The target in this notebook was a cysteine-rich CPCC protein from Bacillales; the sequence used may be a single domain of it.

Target sequence: MQNLCLVCGYGQLYEPPVDERGISSDEICPCCGFHYGLDDDDIRDGMNVYEKWREDWISGGCLWFSEGRKPPEDWNPVRQLQGASGSLSENKK

The starting design was an antibody Fv, a heavy and a light variable domain, with each chain numbered sequentially from its own first residue.

Starting design, heavy then light: VH: EVQLQESGTELVKPGASVKISCKASGYTFTRYYMHWVKQRPEQGLEWIGYIRPRNGDTKYNEKFKVKATLTADQSSSTAYMQLNSLTSEDSAVYFCKRNRERGTDSDYWGQGTTLTVSS VL: DIELTQSPSSLSASLGGKVTITCKASQDIYKSIGWYQHKPGKGPRLLIHYGSRLAPGIPSRFRGSGSGRDYSFSISNLEGGDIATYYCLQNVLGATFGGGTKLEIK

Predicted complex (target, then binder):
């Protein structure tokens, strides 16, 4: 199974972002920069934190975050958002 | 305070090359992408490309892929754009622009460099 | 490549009036659209980003809306200082400017 970022839909995270007990990984998404276990630390915002980060990332131009991990050769943020829209939509009310 | 200081106005002959600079201050130069934009009164604004100063990665608008070469010098916090084989169509104002930071509404542009290519 | 079709190319309006400019993308751009004001001799000024968010210091008489491929920008209570050329910009895949709209106040 792909380890899919809940913010931007990047599909090659090293770990699942949240485990079966609801515990966040410590991974920083190389694509959008969301830090699981840190940027989701305030659970009072719940699922909204992923949407807010996504909007800010998109507003900033969908730029690749990581300096060390390079984007895939044919990386396309439009196609990434399209392919993940069903999964990302499931987090909306 | 974020500032992008571009090189001054250039008057050059057709067929020459020019290198426009954009010196950044007030932020960590290597943490942000630098974009370049061409402005002509009747053609409006055109995106040329961007560079990531940390590692030199670039992306170009296909229209400018042969015309422009983007580089960056981390030690001087300066981005450069070289334009080759100049023609009158290259006469324009050229802007550098830093990407917006996530979670802010601020946008940062250089003052523009006017290039005039005349025989 | 994403194309932006901006309409109209020019507008003439009265002080205190309202104008609307549209921008249509060739594909979904997920609200990754900005609206810029450009006056001769100055750099472009960001007014709206992410479809509808105001940039710092921009009054609420500037408004943006839209989703998917279809976006609108309006200026209410027009002032003489609004005489400028306005551009939409997408930056979700590289970047693309719309063709621009010249606004005159009569």
């Amino acid at each position: 199974m792909q380890n899919l970022c809940l913010v931007c839909g990047y599909g090659q995270l090293y770990e699942p972002p949240v485990d079966e007990r609801g515990i966040s990984s410590d991974e920083i998404c190389p694509c959008c920069g969301f830090h699981y276990g840190l940027d989701d630390d305030d659970i009072r915002d719940g699922m909204n934190v992923y949407e807010k980060w996504r909007e800010d990332w998109i507003s900033g131009g969908c730029l690749w975050f990581s300096e060390g991990r390079k984007p895939p050769e044919d990386w396309n943020p439009v196609r990434q958002l399209q392919g993940a829209s069903g999964s990302l939509s499931e987090n909306k009310k | 305070e974020v500032q992008l200081q571009e090189s001054g106005t250039e008057l050059v002959k057709p067929g020459a090359s020019v290198k426009i600079s954009c010196k950044a201050s007030g932020y960590t130069f290597t943490r942000y992408y630098m974009h370049w934009v061409k402005q002509r009164p009747e053609q409006g604004l055109e995106w040329i490309g961007y560079i990531r100063p940390r590692n030199g990665d670039t992306k170009y608008n296909e229209k400018f892929k042969v015309k422009a070469t983007l580089t960056a010098d981390q030690s001087s916090s300066t981005a450069y754009m070289q334009l080759n084989s100049l023609t009158s169509e290259d006469s324009a104002v050229y802007f550098c622009k830093r990407n917006r930071e996530r979670g802010t509404d601020s946008d940062y542009w250089g003052q523009g460099t006017t290039l005039t290519v005349s025989s | 490549d994403i194309e932006l079709t901006q309409s109209p190319s020019s507008l003439s309006a009265s002080l205190g009036g309202k104008v609307t400019i549209t921008c249509k993308a060739s594909q979904d751009i997920y609200k990754s659209i900005g609206w810029y004001q450009h006056k001769p001799g100055k750099g472009p000024r960001l007014l709206i980003h992410y479809g509808s968010r105001l940039a710092p210091g921009i009054p609420s008489r500037f408004r943006g809306s839209g989703s998917g491929r279809d976006y609108s920008f309006s200026i209410s209570n027009l002032e003489g200082g609004d005489i400028a050329t306005y551009y939409c910009l997408q930056n979700v895949l590289g970047a693309t400017f719309g063709g621009g709209t010249k606004l005159e106040i009569k």

None of what follows has been tested at the bench: the structures and the outcomes alike are model-based predictions.

In the starting pose the binder covered a target helix running from K52 to G60, the loop after it (G61 to E67), and a second short helix around P77 to Q82. The heavy chain held the loop. Heavy Y33 lay against target L63 and hydrogen-bonded to the backbone of W64, while heavy R52 reached the backbone of W64, F65 and S66. Charge pairs flanked them, heavy R54 with target E67 and heavy D57 with target K70. In CDR-H3, heavy R100 hydrogen-bonded to S59 and heavy R102 rested on W53 and D56. The light chain held the helices: light Y30 sat on I58, L81 and Q82, light V92 on C62 and V78, light L93 on P77, and light R53 paired with the acids E55 and D56.

The first design carried light V92→I + L93→N, both in CDR-L3. It was strongly disfavored by the calculation, and the starting design stayed the running best. Before the change, V92 touched target C62 and V78 and L93 touched P77. Afterwards no dependable placement of the binder was predicted, so there were no new contacts to read. Isoleucine is only slightly larger than valine and just as greasy, and the old contacts do not explain so large a loss.

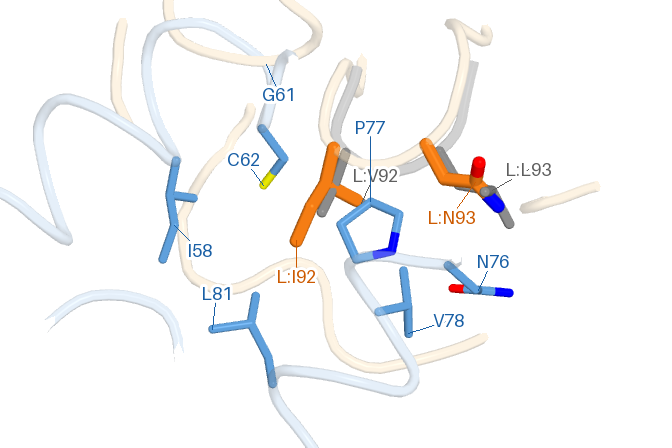
Light V92→I and L93→N on the earlier design's pose, with the old side chains gray, the new ones orange, and target I58, G61, C62, N76, P77, V78 and L81 blue. Only one of the repeated predictions is pictured each time, with dashes for its possible hydrogen bonds; the description keeps to bonds found in a majority of the models.

Heavy Y50→A + heavy G103→I + light V92→T came next, and the trio was expected to reduce affinity sharply; the starting design was kept. Heavy Y50 (CDR-H2) had only brushed target L63, and heavy G103 (CDR-H3) had only brushed D56. Light V92 had the firmer contact, against C62 and V78. The pose was lost with all three changed, so no single one can be blamed. One plausible contribution is that threonine put a polar hydroxyl where valine had been wholly nonpolar.

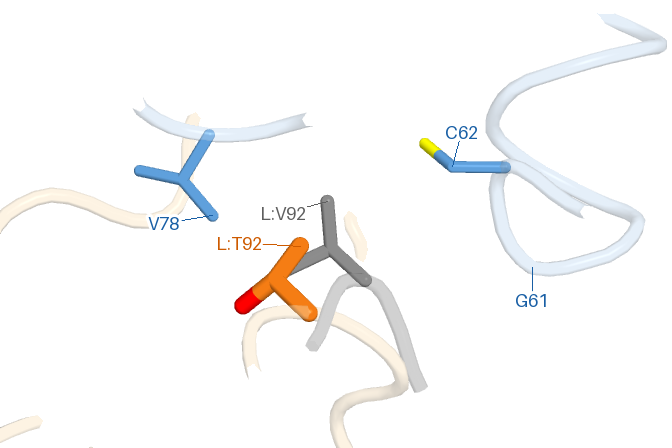
Light V92→T on the earlier design's pose, with target G61, C62 and V78.

The following design combined heavy R54→S + heavy R102→Y + light Y30→F. It was favored by the calculation and became the running best. Heavy S54 (CDR-H2) gave up the salt bridge to target E67 and kept only a light touch there. Heavy Y102 (CDR-H3) still lay on D56 but no longer on W53. Light F30 (CDR-L1) held I58, L81 and Q82 and added V78. Phenylalanine lacks tyrosine's hydroxyl, which probably suited this largely greasy patch, though the three effects were not separated.

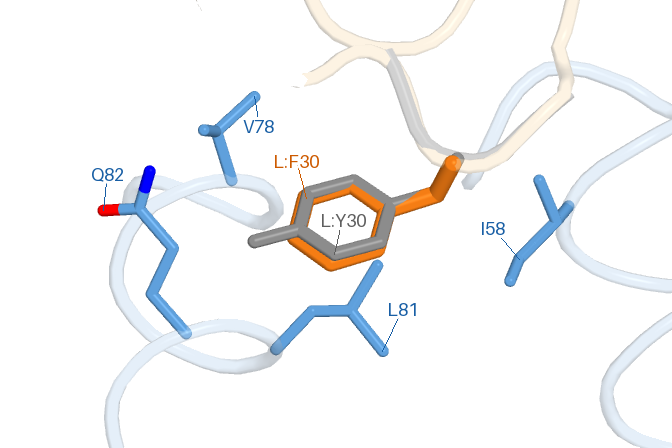
Light Y30→F beside target I58, V78, L81 and Q82.

Light H49→N + light V92→Y was then tried on that new background. The calculation disfavored it heavily, and the running best was unchanged. H49, a framework residue, had hydrogen-bonded to target S59, and V92 had rested on C62 and V78. Neither contact could be traced afterwards, because the predicted complex was no longer reliable. Tyrosine is far bulkier than valine and may not have fitted the space V92 filled, but the H49 change could equally have contributed.

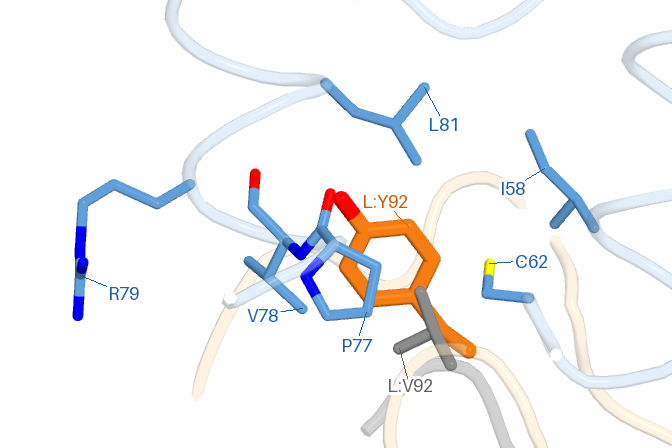
Light V92→Y on the earlier design's pose, with target I58, C62, P77, V78, R79 and L81.

Heavy R52→Y + light N91→D was expected to reduce affinity by a wide margin, and it was not carried forward. Heavy R52 (CDR-H2) had been one of the busiest residues in the interface, hydrogen-bonding to the backbone of target W64, F65 and S66 and lying along E67. Light N91 (CDR-L3) had only grazed the stretch from I58 to C62. No trustworthy pose came back. Tyrosine has no positive charge to set beside E67, which may be part of the cost.

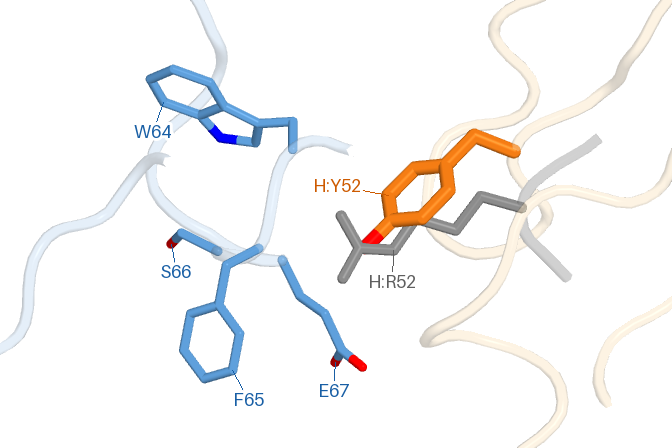
Heavy R52→Y on the earlier design's pose, with target W64, F65, S66 and E67.

The next substitutions were heavy D57→P + heavy G103→S + light F30→H. Again the design was strongly disfavored, leaving the running best in place. Heavy D57 (CDR-H2) had paired with target K70, and proline cannot carry that charge. Light F30 had covered I58, V78, L81 and Q82, where histidine is a more polar fit. Heavy G103 had no lasting contact to lose. Losing the negative charge opposite K70 is a reasonable suspect, but the binding mode dissolved with all three changed together.

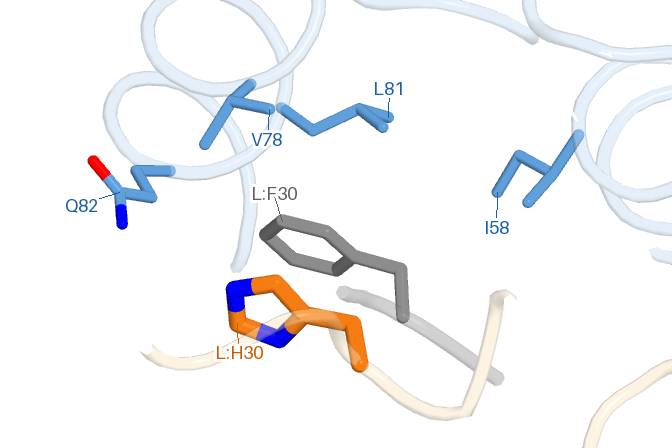
Light F30→H on the earlier design's pose, with target I58, V78, L81 and Q82.

Heavy Y50→N + heavy D57→E + light Y50→D fared no better: a large predicted loss of affinity, and no change to the running best. Heavy Y50 had by now settled against target L63, and heavy D57 was still paired with K70. Light Y50 (CDR-L2) had lain across E55, I58 and S59. Aspartate there would bring a negative charge close to E55, itself negative, and that repulsion probably hurt. The other two changes may have added to it, since no confident placement survived.

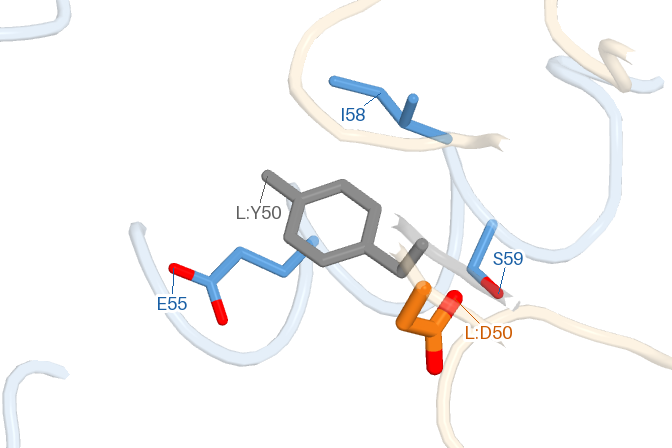
Light Y50→D on the earlier design's pose, with target E55, I58 and S59.

With light Q27→M + light V92→M the calculation saw practically no difference, and the running best was retained. Light M92 kept target C62 and V78 and reached L81 as well. Light M27 (CDR-L1) still made only a glancing contact with V78. Elsewhere heavy Y102 traded its contact with D56 for hydrogen bonds to W57 and to the backbone of L63, while light F30 lost V78 and light S32 lost its packing on I58. Methionine is nonpolar, like valine, which may be why it was tolerated; gains and losses seemed to cancel.

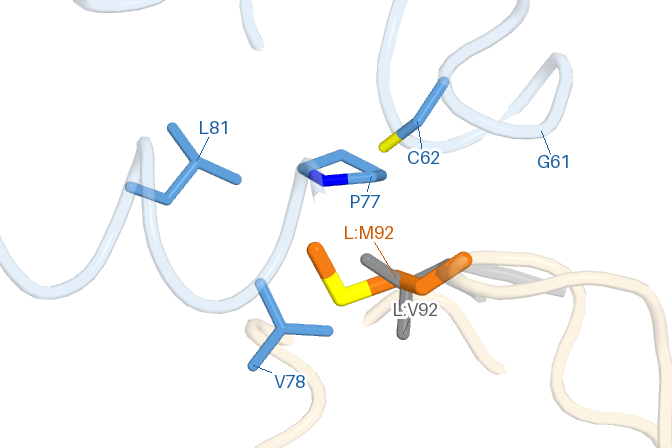
Light V92→M beside target G61, C62, P77, V78 and L81.

Heavy R100→K + heavy Y102→F + light L93→V was disfavored, though less severely than the designs that lost their pose, and it was set aside. Here the binder was predicted to sit differently on the target. R100 had hydrogen-bonded to S59, through both its side chain and its backbone; K100 merely grazed I28. F102 moved from D56 to Y14, E15, D26 and E27, with its own backbone hydrogen-bonding to R69. Light V93 lost the V78 contact that L93 had made. Phenylalanine cannot hydrogen-bond through its side chain as tyrosine can, but which change shifted the binder is unknown.

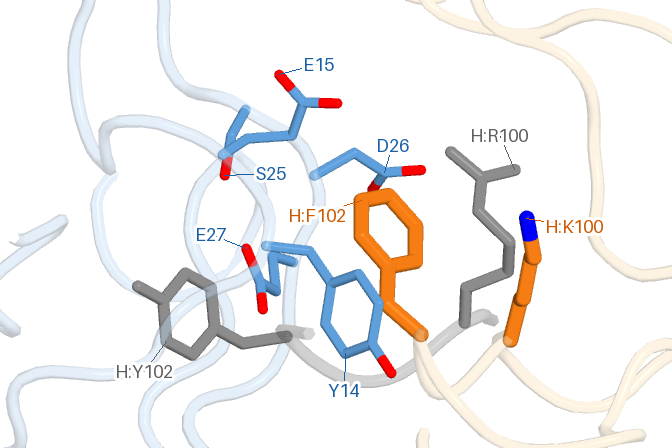
Heavy Y102→F and R100→K in the new pose, with the old binder laid over it and target Y14, E15, S25, D26 and E27.

Heavy D57→E + light V92→W brought another steep predicted loss, so the running best stood. D57 had paired with target K70, and glutamate keeps the charge on a longer side chain. V92 had rested on C62 and V78. Tryptophan is much larger than valine, and crowding is a likely reason for the failure, though the calculation gave no dependable pose in which to see it.

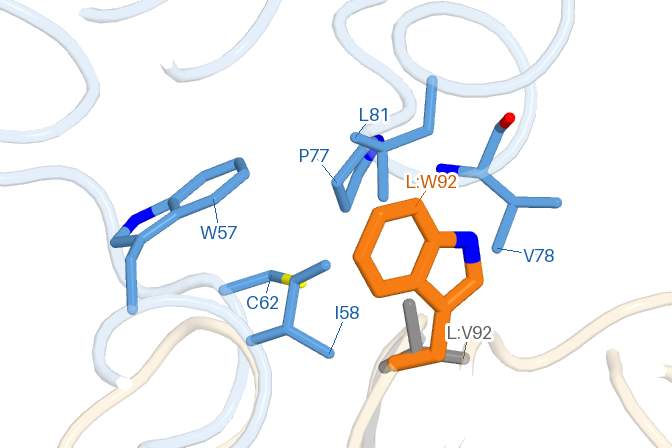
Light V92→W on the earlier design's pose, with target W57, I58, C62, P77, V78 and L81.

Heavy E101→F + light F30→I was expected to enhance affinity, and it became the running best. Heavy E101 (CDR-H3) had made no lasting contact with the target; F101 lay against F65. Light I30 kept I58 and V78 but let go of L81 and Q82, while neighboring light D28 picked up a hydrogen bond to Q82. Exchanging an idle charged residue for an aromatic one beside F65 offers a plausible source of the gain, although the pair was not split.

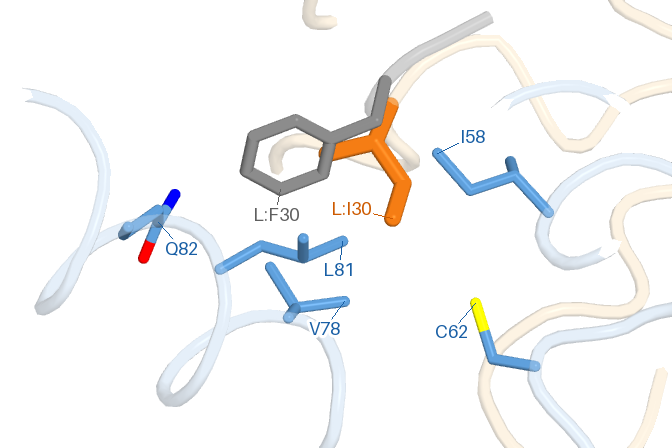
Light F30→I beside target I58, C62, V78, L81 and Q82.

On this background, heavy D57→L + heavy Y102→A + light N91→K was disfavored, and it was not kept. Heavy Y102 had been lying on target W53 and D56; A102 touched nothing. Heavy D57 had only skimmed K70 in this pose, and L57 lost even that. Light K91 stayed a marginal neighbor of S59, G60 and G61. Heavy S54 also lost a hydrogen bond to E67, and light L93 slid from V78 to N76. Alanine is too small to replace tyrosine's aromatic surface, probably one part of the loss.

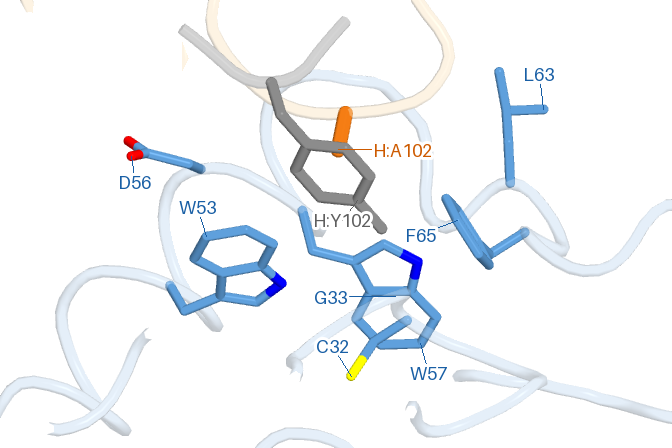
Heavy Y102→A beside target C32, G33, W53, D56, W57, L63 and F65.

Heavy Y33→L + heavy R52→M + light L93→F was likewise predicted to bind less well, and the running best held. L33 (CDR-H1) still touched target L63 but lost the hydrogen bond to the backbone of W64. M52 lost everything R52 had held: the backbone of W64, F65 and S66, and the contact with E67. Light F93 kept V78 but not P77, and heavy Y50 came away from L63. Methionine lacks arginine's charge and its hydrogen-bonding groups, which fits the emptied loop contacts.

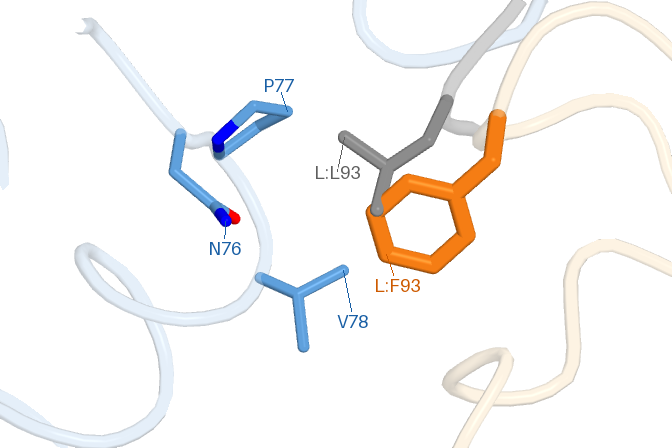
Light L93→F beside target N76, P77 and V78.

Light S32→E + light R53→I was strongly disfavored, and nothing was carried forward. S32 (CDR-L1) had hydrogen-bonded to the backbone of target I58 and packed against that residue. R53 (CDR-L2) had formed salt bridges with E55 and D56. Isoleucine has no charge to answer those two acids, a likely cost, but no reliable complex was predicted and the share due to S32→E is unknown.

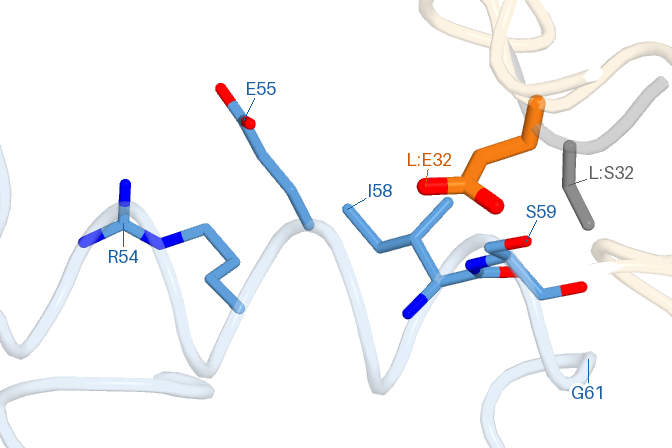
Light S32→E on the earlier design's pose, with target R54, E55, I58, S59 and G61.

Heavy Y33→F + heavy Y50→R + light S32→M was also expected to cost a great deal of affinity, and the running best was untouched. Y33 had lain on target L63 and hydrogen-bonded to the backbone of W64. Phenylalanine keeps the ring but not the hydroxyl, so that bond could not form. Heavy Y50 had shared L63, and light S32 had held I58. The missing hydroxyl is one credible factor among three, in a design whose pose could not be pinned down.

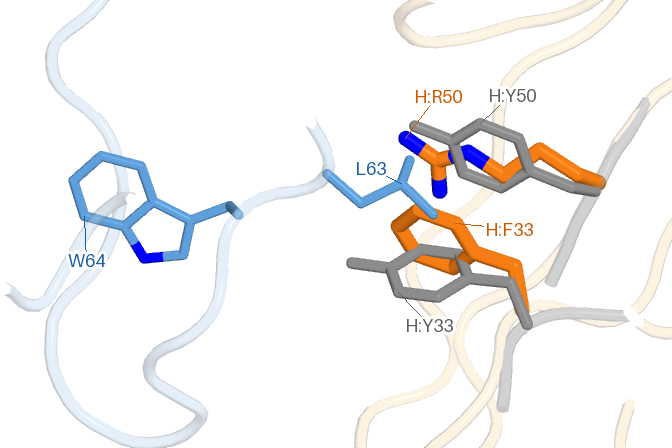
Heavy Y33→F and Y50→R on the earlier design's pose, with target L63 and W64.

Light D28→E + light L93→N was favored by the calculation and replaced the running best. E28 gave up the hydrogen bond to target Q82 and lay against V78 instead. N93 lost L93's contacts with P77 and V78, but its backbone now hydrogen-bonded to the backbone of G61. Light S32 no longer packed on I58, and light V92 no longer packed on C62. With contacts both lost and gained, the tally does not clearly explain the improvement, nor does it say which substitution mattered more.

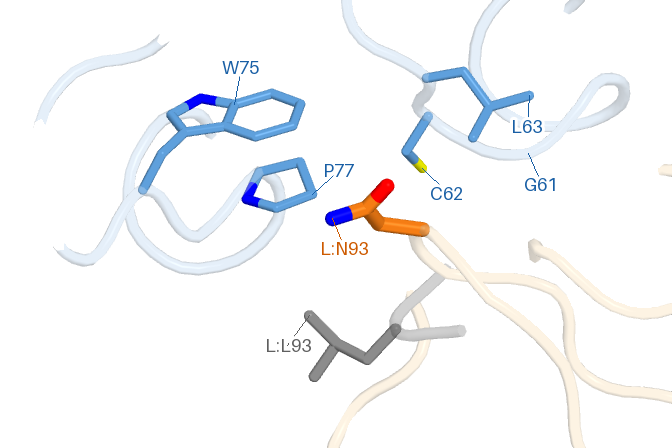
Light L93→N in the new pose, with the old binder laid over it and target G61, C62, L63, W75 and P77.

Heavy G103→N + light N91→H was strongly disfavored, so the running best remained. This time the new contacts could be read. G103's backbone had hydrogen-bonded to target D56; N103 reached D56 with its side chain and packed there too. N91 had hydrogen-bonded to the backbone of S59 and packed on G61; H91 packed on both and bonded to the backbone of G61. Meanwhile heavy Y102 lost its hydrogen bond to the backbone of C32, and light N93 lost its backbone link to G61. Those losses point the right way but seem small for so large a drop.

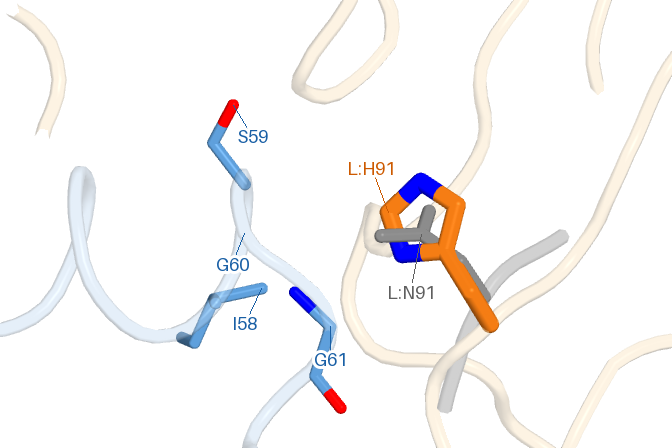
Light N91→H beside target I58, S59, G60 and G61.

The overall best was therefore the design with light D28→E + L93→N added to the earlier gains. Relative to the start it carried heavy R54→S, E101→F and R102→Y, and light D28→E, Y30→I and L93→N. It was predicted to be far better than the starting design, with a confident interface.

Final design, heavy then light: VH: EVQLQESGTELVKPGASVKISCKASGYTFTRYYMHWVKQRPEQGLEWIGYIRPSNGDTKYNEKFKVKATLTADQSSSTAYMQLNSLTSEDSAVYFCKRNRFYGTDSDYWGQGTTLTVSS VL: DIELTQSPSSLSASLGGKVTITCKASQEIIKSIGWYQHKPGKGPRLLIHYGSRLAPGIPSRFRGSGSGRDYSFSISNLEGGDIATYYCLQNVNGATFGGGTKLEIK

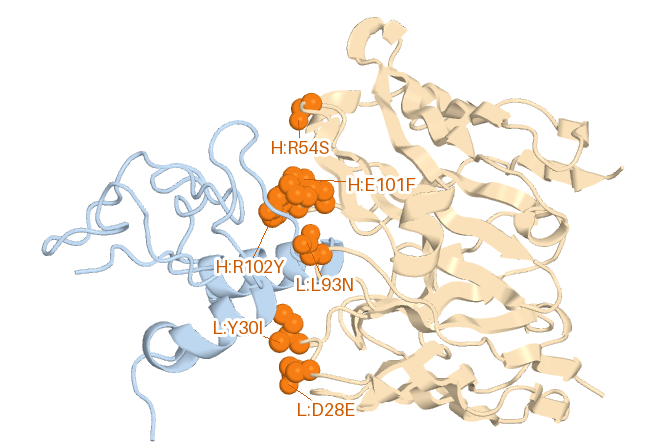
The whole final complex, target pale blue and binder pale orange, with the side chains that differ from the start as orange spheres.

What this target wants, as far as the predictions go, is a heavy chain that grips the loop from L63 to E67. They favor tyrosine at heavy 33 and 50 against L63, and arginine at heavy 52 for the loop backbone and E67. Every replacement tried at these positions sat in a losing design, always with other changes. Heavy D57 opposite K70 followed the same pattern, even when glutamate kept the charge. Heavy R54 proved dispensable in company.

In CDR-H3, the predictions favor an aromatic at heavy 101 beside F65 and tyrosine at 102, which in the final pose met W53, W57, F65 and the backbone of C32. Arginine at heavy 100 served S59, and glycine at 103 was best left alone.

For the light chain, they favor a nonpolar residue at 30 against I58 and V78, a small serine at 32, and arginine at 53 to answer E55 and D56, even with K52 close by. H49, Y50 and N91 also looked worth keeping. At light 92 valine was the safe choice: methionine was neutral in its pairing, while isoleucine, threonine, tyrosine and tryptophan all appeared in failures. Light 93 depended on context, since asparagine appeared in both a failure and a success.

The things to avoid are added negative charge near E55 and D56, large rings at light 92, and loss of the arginine and tyrosine contacts along the loop. Because the substitutions were always tested in groups, each of these lessons is a lead rather than a proof.